# Computed mutations in a minibinder for 4-carboxymuconolactone decarboxylase

The target was 4-carboxymuconolactone decarboxylase.

Target sequence: MPPPKRDRWRETVDRDRRASSTLLRVTQGNSTDDRPTTRAERYEHGRAVFGAVNEAAPGAIAEALADVSPELEHQISAWAYGEMYARPHLEPRDRQLVTLGMLAALGGCEAQLDIHVGTALDVGLTPREIVEALLQSAVYCGFPRALNATAVAKEVFGRRGLLPVE

Starting minibinder: MILTLDEALREFESILRPRGDDEILEVVRRFIRYMRDNGVKTVSYRRPDPDTRVAYGAAGNDWFKIELTTRD

In silico complex, binder last:
């Protein structure tokens, strides 16, 4: 006999009086089988995924873009984090390693590298592991881009008291 | 706004306790404990309109949503 599927918590609780009412809904789903379908739900889910790997960044990015391109902030949260980073099969640390290599190779992404080196530390990568990823990128992007990316990592490590790299 | 689970619980308590909604608050407490047990550390907390608060958490492939609507 196969084991039963694990039930996910879904509950609605209300209190209703003539002058006031309260409605609570609590819901569990997953990013594969219960994908959020509305624009607002995709955004909030994406914000939750983003905040799980970098607590400060979602608020900072929302504030920085609110008066110029709130849609860019929406797409970073809803799509990059909520649809891509939320995918299974790679752990957050592994996703950060892929991201660091790509940003190093693109060049000109020093602001994004600063953020993502910080995120990599927050999800448990060591400075040594981060340096190795940037070093490996030189095989494909050459010394100038690897040097520029490493300089950004050094600045982040310095601010966090993590130098020298062991 | 990104809140810890404890900060989110305090936000919901600040709304529900003065309203006398203690049974609903207990469901919130139990669900937040459930979220913590499933690995959730933080939530995205928003007020999409004056009457509604939403907290959205994620851990692994799972997501968790608390939606509270009040009317006076």
């Amino acid at each position: 006999m196969p084991p039963p599927k694990r039930d996910r918590w879904r509950e609605t609780v209300d209190r209703d009086r003539r002058a006031s009412s309260t409605l609570l809904r609590v819901t569990q789903g997953n990013s594969t089988d219960d994908r959020p379908t509305t624009r607002a739900e995709r955004y909030e889910h994406g914000r939750a995924v983003f905040g799980a790997v970098n607590e400060a960044a979602p608020g900072a990015i929302a504030e920085a873009l609110a008066d110029v391109s709130p849609e860019l902030e929406h797409q970073i949260s809803a799509w990059a984090y909520g649809e891509m980073y939320a995918r299974p099969h790679l752990e957050p640390r592994d996703r950060q390693l892929v991201t660091l290599g790509m940003l190093a190779a693109l060049g000109g992404c020093e602001a994004q590298l600063d953020i993502h080196v910080g995120t990599a530390l927050d999800v448990g990568l060591t400075p040594r592991e981060i340096v190795e990823a940037l070093l490996q990128s030189a095989v494909y992007c050459g010394f100038p881009r690897a040097l520029n990316a490493t300089a950004v990592a050094k600045e982040v490590f310095g601010r966090r008291g993590l130098l020298p790299v062991e | 706004m990104i809140l810890t689970l404890d900060e989110a619980l305090r936000e919901f308590e600040s709304i529900l306790r003065p309203r006398g909604d203690d049974e609903i608050l207990e469901v919130v407490r139990r669900f937040i404990r459930y979220m913590r047990d499933n690995g959730v550390k933080t939530v995205s907390y928003r007020r999409p309109d004056p009457d509604t608060r939403v907290a959205y958490g994620a851990a692994g492939n799972d997501w968790f949503k608390i939606e509270l609507t009040t009317r006076d």

All structures and effects reported here were computed by a structural model; they are likely, but no experiment has verified them.

## 1. Positions 44 and 57

Computed S to Y at position 44 and G to F at position 57, against the starting design: negative for binding. S44, on the binder's second strand, had packed on target residues R47 and A48; Y44 kept both and added E44. On the third strand, F57 made no more of A48 than G57 had, despite its size. Meanwhile, binder residue Y34 lost its packing and hydrogen bond to target Q28, which may have outweighed the local gain. The starting design remained the best design so far.

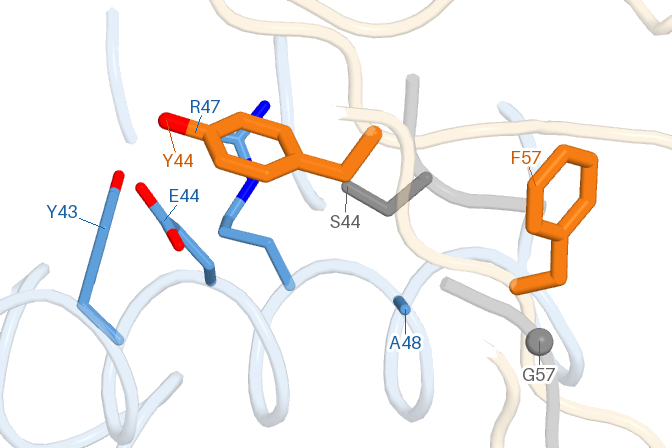
S to Y at position 44 and G to F at position 57, with the old side chains in gray, the new ones in orange and target residues Y43, E44, R47 and A48 in blue. Throughout, dashed lines are the polar contacts of just the one model drawn; the text goes by what most predictions agree on, which may be fewer bonds.

## 2. Positions 64 and 65

According to the structural model, F to I at position 64 combined with K to Y at position 65 decreased binding to the target. Both positions lie on the binder's fourth strand. F64 had packed on target Q28, while K65 had paired through its backbone with T27 and formed a salt bridge with E41. The model could not place the double mutant with confidence, so its new contacts cannot be read, and the effects of the two mutations cannot be separated. Neither was kept.

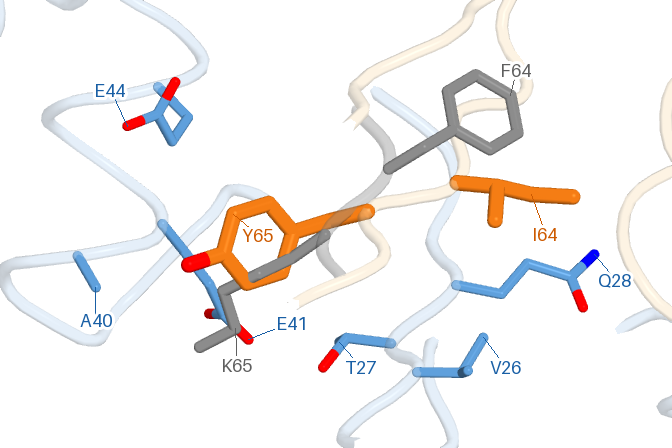
F to I at position 64 and K to Y at position 65, near target residues V26, T27, Q28, A40, E41 and E44.

## 3. Positions 56 and 64

The step joining Y to F at position 56 with F to R at position 64 was, by prediction, a loser for binding the target. On the third strand, F56 still packed on target E44 and H45 but no longer on A48. R64 kept the contact with Q28 and added a hydrogen bond to it. These local changes do not clearly explain the result, though the binder's second helix also lost contacts: V27 with V13, and F31 with W9. The starting design stayed in place.

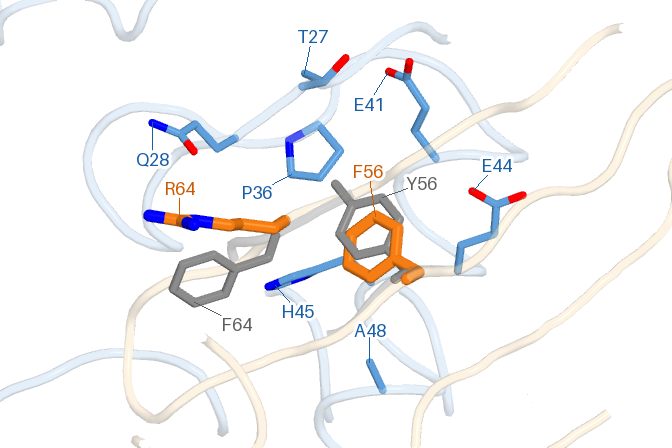
Y to F at position 56 and F to R at position 64, near target residues T27, Q28, P36, E41, E44, H45 and A48.

## 4. Positions 31 and 65

F to S at position 31 and K to I at position 65 together made predicted binding weaker. F31, on the second helix, had packed on target W9, V26 and T27; K65 had held E41 by a salt bridge and T27 through its backbone. No reliable placement emerged for the mutant. Serine is small and polar, so it probably could not replace the packing of the phenylalanine ring, but the change at 65 may have contributed. Both mutations were dropped.

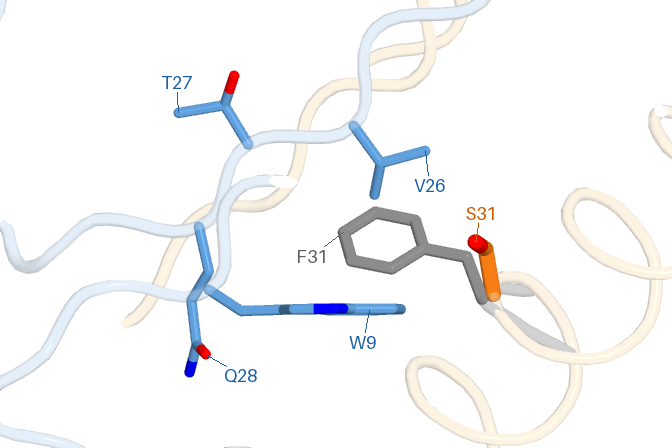
F to S at position 31, near target residues W9, V26, T27 and Q28.

## 5. Positions 56 and 61

According to the prediction, Y to N at position 56 with N to S at position 61 made the binder much worse at holding the target. Y56 had packed on target E44, H45 and A48. N61, in the loop before the fourth strand, had paired through its backbone with S31 and hydrogen-bonded to T32. The model again gave no dependable interface for the mutant, so the contacts do not show which change mattered more. The starting design was still the best design so far.

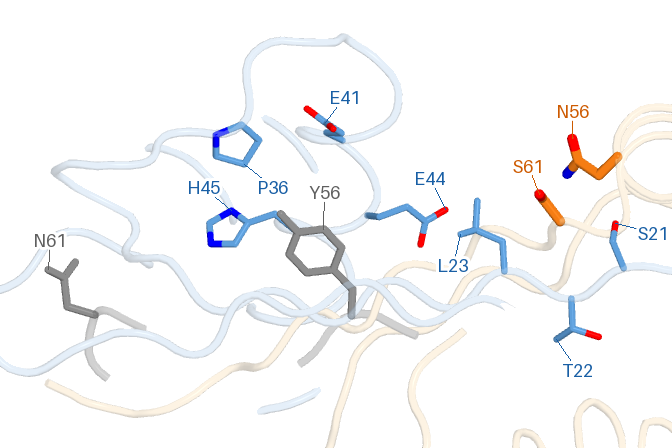
N to S at position 61 and Y to N at position 56, with the variant laid onto the earlier design's pose, near target residues S21, T22, L23, P36, E41, E44 and H45.

## 6. Position 58

With A to I at position 58 present, the binder's hold on the target was predicted to tighten. This third-strand residue packed on target A48 and V49 both before and after the mutation. Isoleucine is larger and equally nonpolar, so it probably filled the space beside these two nonpolar residues better. Binder N61 also came to pack on S31. The mutation was carried forward, and the design with I58 became the best design so far.

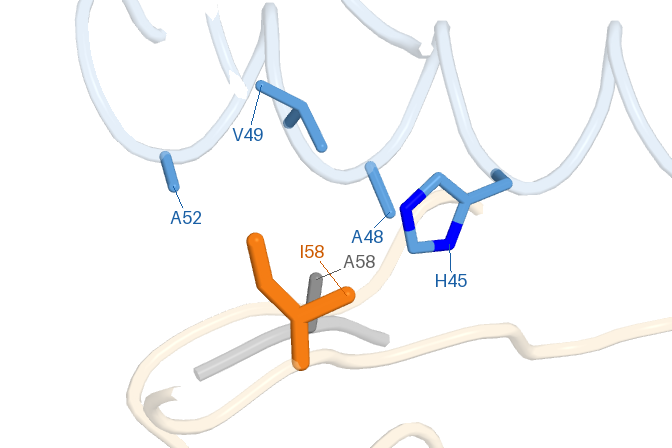
A to I at position 58, near target residues H45, A48, V49 and A52.

## 7. Positions 56 and 65

Computed Y to A at position 56 and K to L at position 65, against the design with I58: strongly positive for binding. A56 kept only the E44 contact of the larger tyrosine. K65 had by now shown only its backbone pairing with T27; L65 kept that and also packed on E44. Binder V54 gained contact with E44 too, while D62 gained a hydrogen bond to N30. A smaller residue at 56 and a nonpolar one at 65 may have suited each other, but the pair was not separated. Both were carried forward.

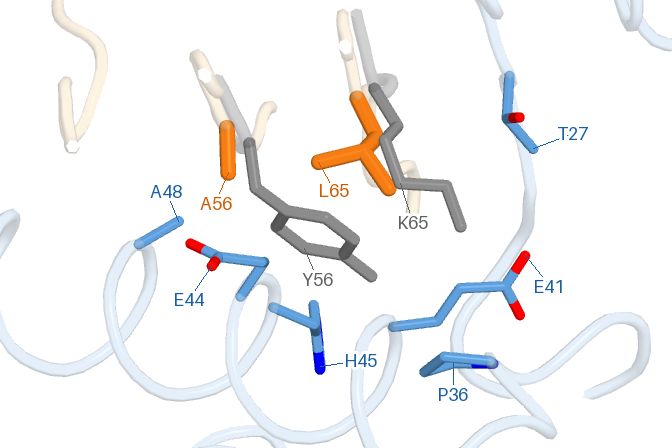
K to L at position 65 and Y to A at position 56, near target residues T27, P36, E41, E44, H45 and A48.

## 8. Position 58

According to the structural model, I to T at position 58 sharply decreased binding to the target. I58 had packed on target V49; T58 was left with only marginal contact to H45, A48 and V49. Threonine is smaller and more polar, which probably made it a poor substitute in this nonpolar spot. R19 gained a hydrogen bond from its backbone to R17, but this did not offset the change. I58 was retained.

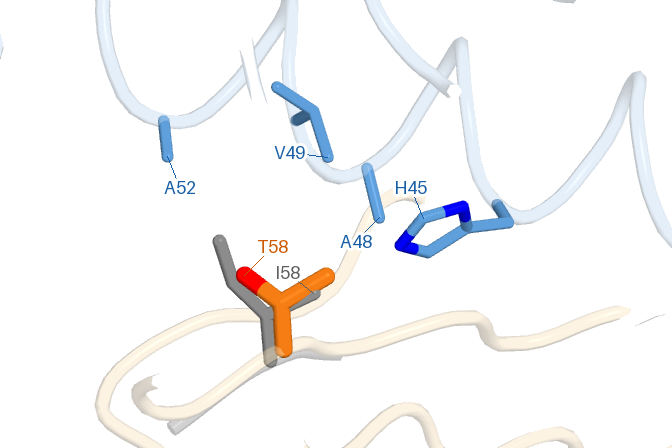
I to T at position 58, near target residues H45, A48, V49 and A52.

## 9. Positions 63 and 65

The combination of W to R at position 63 and L to N at position 65 was, by prediction, a heavy loser for binding the target. W63, on the fourth strand, had packed on target T27, G29, N30, R35, P36 and H45, and its side chain had hydrogen-bonded to the backbone of D34. R63 kept the backbone pairing with G29 and packed only on S31 and H45. N65 kept its pairing with T27 but lost E44. Arginine lacks tryptophan's broad aromatic surface, a likely part of the loss. Neither mutation was kept.

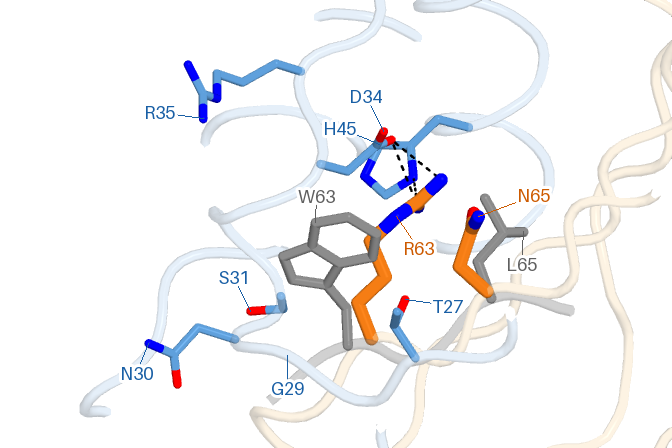
W to R at position 63 and L to N at position 65, near target residues T27, G29, N30, S31, D34, R35 and H45.

## 10. Position 72

D to N at position 72 made predicted binding essentially no different. This residue ends the binder chain, and both versions only grazed target A19 and S20. The mutation removed a negative charge, but with so little contact there was probably not much for it to affect. Binder I24 lost its packing on D14 without a visible penalty. The best design so far kept D72.

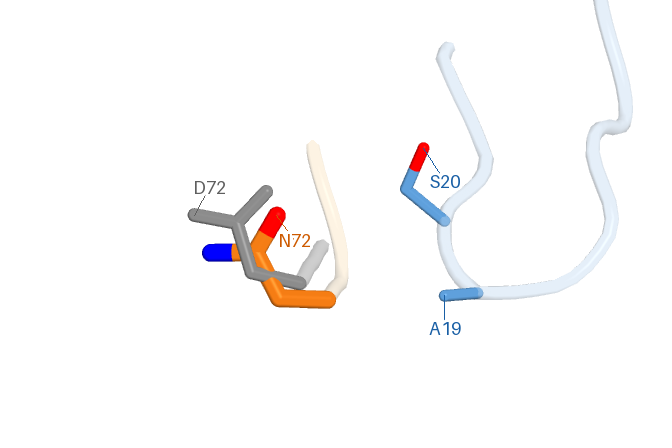
D to N at position 72, near target residues A19 and S20.

## 11. Position 67

According to the prediction, E to R at position 67 made the binder about as good at holding the target as before. Position 67 lies on the fourth strand, where its backbone paired with that of target R25. This pairing survived the reversal of charge, which suggests that the side chain contributed little. L65 also gained packing on E41. The best design so far was unchanged, with E67 in place.

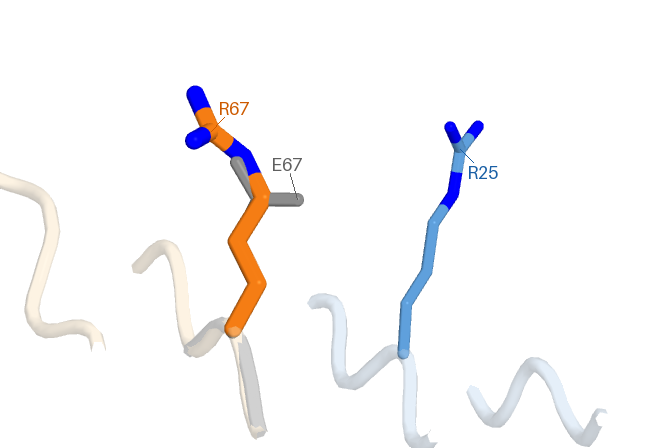
E to R at position 67, near target residue R25.

## 12. Positions 61 and 69

With N to Y at position 61 and T to V at position 69 present, the hold on the target was predicted to loosen greatly. Y61 preserved the backbone pairing with target S31 and packed on P88, but lost a second hydrogen bond from its backbone to S31. V69 kept its backbone pairing with L23. Farther away, S44 lost R47 and R46 lost Y43. The bulk of tyrosine may have disturbed the fit, though V69 was not tested alone. Both mutations were discarded.

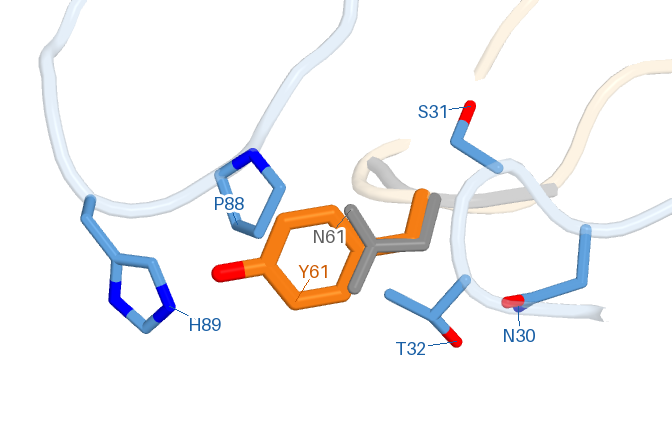
N to Y at position 61, near target residues N30, S31, T32, P88 and H89.

## 13. Positions 34 and 62

Computed Y to H at position 34 and D to N at position 62, against the design with A56, I58 and L65: positive for binding. On the second helix, H34 kept the tyrosine's packing on target W9 and Q28 and its hydrogen bond to Q28, and added packing on R6. On the fourth strand, N62 exchanged a hydrogen bond to N30 for one to Q28. Binder R30 also gained a salt bridge with E11. Histidine is smaller but still aromatic and polar, which may have helped it fit here. Both mutations were carried forward, giving a new best design so far.

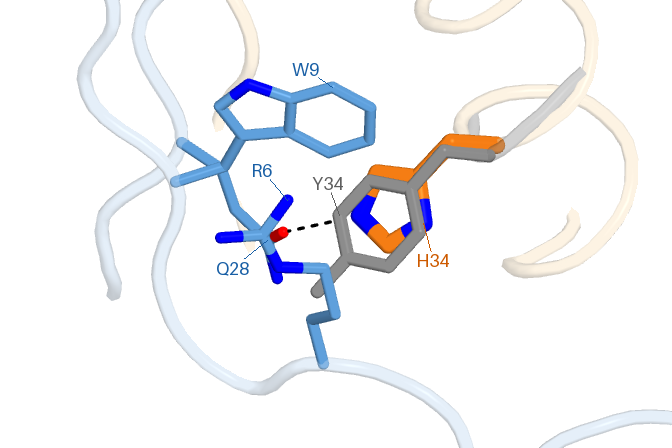
Y to H at position 34, near target residues R6, W9 and Q28.

## 14. Positions 31 and 65

According to the structural model, F to Y at position 31 with L to Q at position 65 greatly decreased binding to the target. Y31 still packed on target W9 and V26, and its side chain hydrogen-bonded to the backbone of T27, but packing on T27 and Q28 was gone. Q65 kept its backbone pairing and lost E44. Both changes added polarity where nonpolar side chains had packed, a plausible cause that cannot be assigned to either one. F31 and L65 stayed.

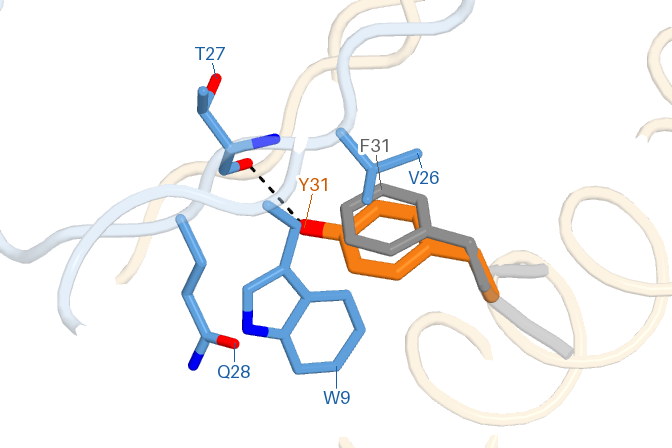
F to Y at position 31, near target residues W9, V26, T27 and Q28.

## 15. Positions 46 and 67

The step pairing R to F at position 46 with E to L at position 67 was predicted to be a severe loser for binding the target. On the second strand, F46 still packed on target Y43, E44 and R47, but the salt bridge from R46 to E44 was lost. L67 kept its backbone pairing with R25. The missing positive charge opposite E44 is a likely contributor, although L67 was not isolated. Neither mutation was kept.

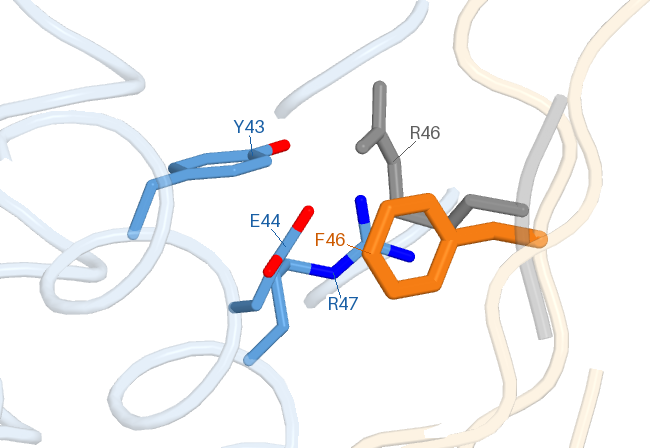
R to F at position 46, near target residues Y43, E44 and R47.

## 16. Positions 46 and 71

R to K at position 46 and R to Q at position 71 made predicted binding far weaker. K46 kept the positive charge and gained a hydrogen bond to target Y43, yet lost both its salt bridge and its packing with E44. Q71 kept its backbone pairing with S21. Lysine's smaller charged group may have been a poorer match for this site, but the change at 71 also removed a charge. The best design so far held on to both arginines.

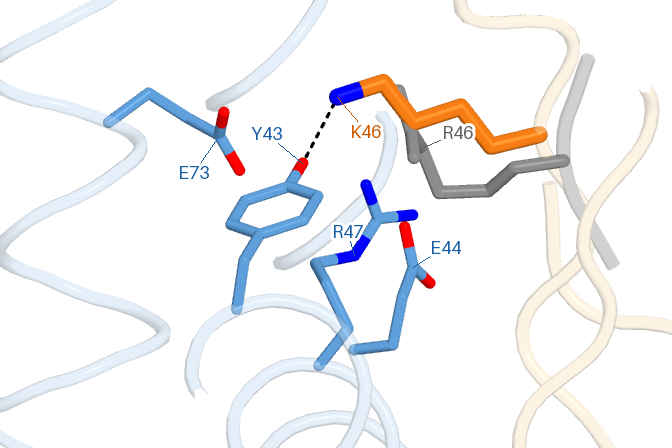
R to K at position 46, near target residues Y43, E44, R47 and E73.

## 17. Positions 30 and 62

According to the prediction, R to L at position 30 with N to A at position 62 left the binder about equally good at holding the target. L30 lost the salt bridge with target E11 and most of the contact with W9, while A62 lost the hydrogen bond to Q28. That these losses cost so little suggests that neither polar contact was essential, unless one change masked the other. The best design so far was not replaced.

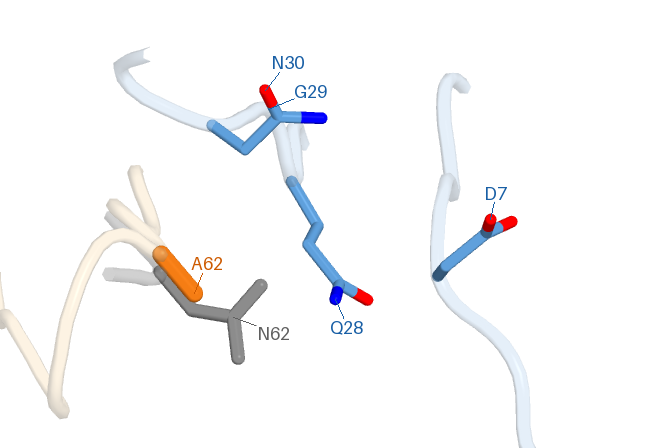
N to A at position 62, near target residues D7, Q28, G29 and N30.

## 18. Positions 2 and 61

With I to M at position 2 and N to S at position 61 present, the binder's hold on the target was predicted to stay about the same. On the first strand, M2 packed on target G51 and E55 just as I2 had; both side chains are nonpolar. S61 lost the hydrogen bond to T32 but gained one to N30, and its backbone pairing with S31 persisted. The exchange of contacts probably balanced out. Neither mutation was adopted.

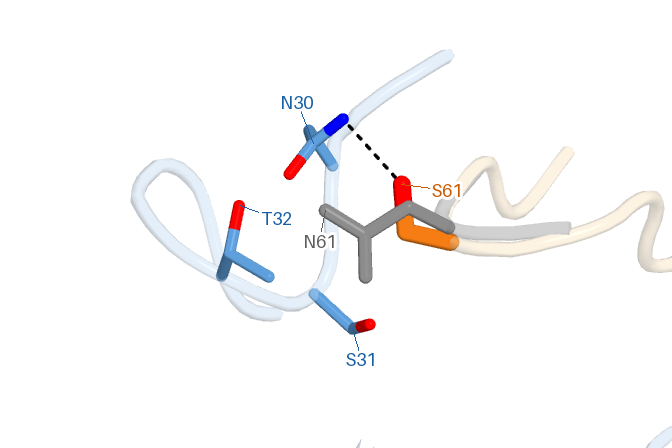
N to S at position 61, near target residues N30, S31 and T32.

## The overall best design

The design from step 13 remained the overall best and was predicted to bind far better than the starting design. It carried H34, A56, I58, N62 and L65.

Final design: MILTLDEALREFESILRPRGDDEILEVVRRFIRHMRDNGVKTVSYRRPDPDTRVAAGIAGNNWFLIELTTRD

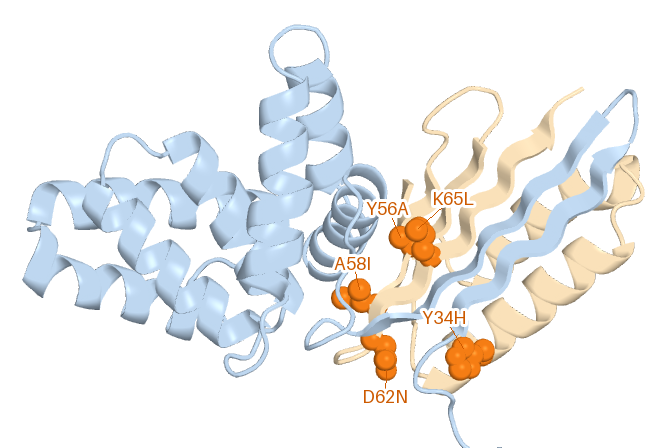
The whole final complex, with the target in pale blue, the binder in pale orange and the side chains that differ from the start as orange spheres.

## What this target wants from a binder

The clearest lesson concerns position 58, where both mutations were tested alone: the predictions favor a large nonpolar side chain, isoleucine over alanine or threonine, beside A48 and V49 of the target.

Near target E44, they favor L65 together with A56; polar replacements at 65 fared badly, though always alongside another mutation. Arginine at 46 appears valuable for its salt bridge with E44, since neither phenylalanine nor lysine replaced it successfully in the pairs tested. Phenylalanine at 31 and tryptophan at 63 supply broad aromatic packing, and the predictions favor leaving both alone. Histidine at 34 looks suitable against R6, W9 and Q28, but it was tested only with N62.

The fourth strand pairs with the target through its backbone, so some side chains there are forgiving: E67 tolerated a reversal of charge. The chain end at 72 was similarly tolerant. Position 61 accepted serine in the later design, whereas tyrosine came with a large predicted loss.

What to avoid, on these predictions, is polarity in the nonpolar contacts at 31, 58 and 65, loss of the arginine at 46, and the assumption that a larger side chain or an extra hydrogen bond must improve binding.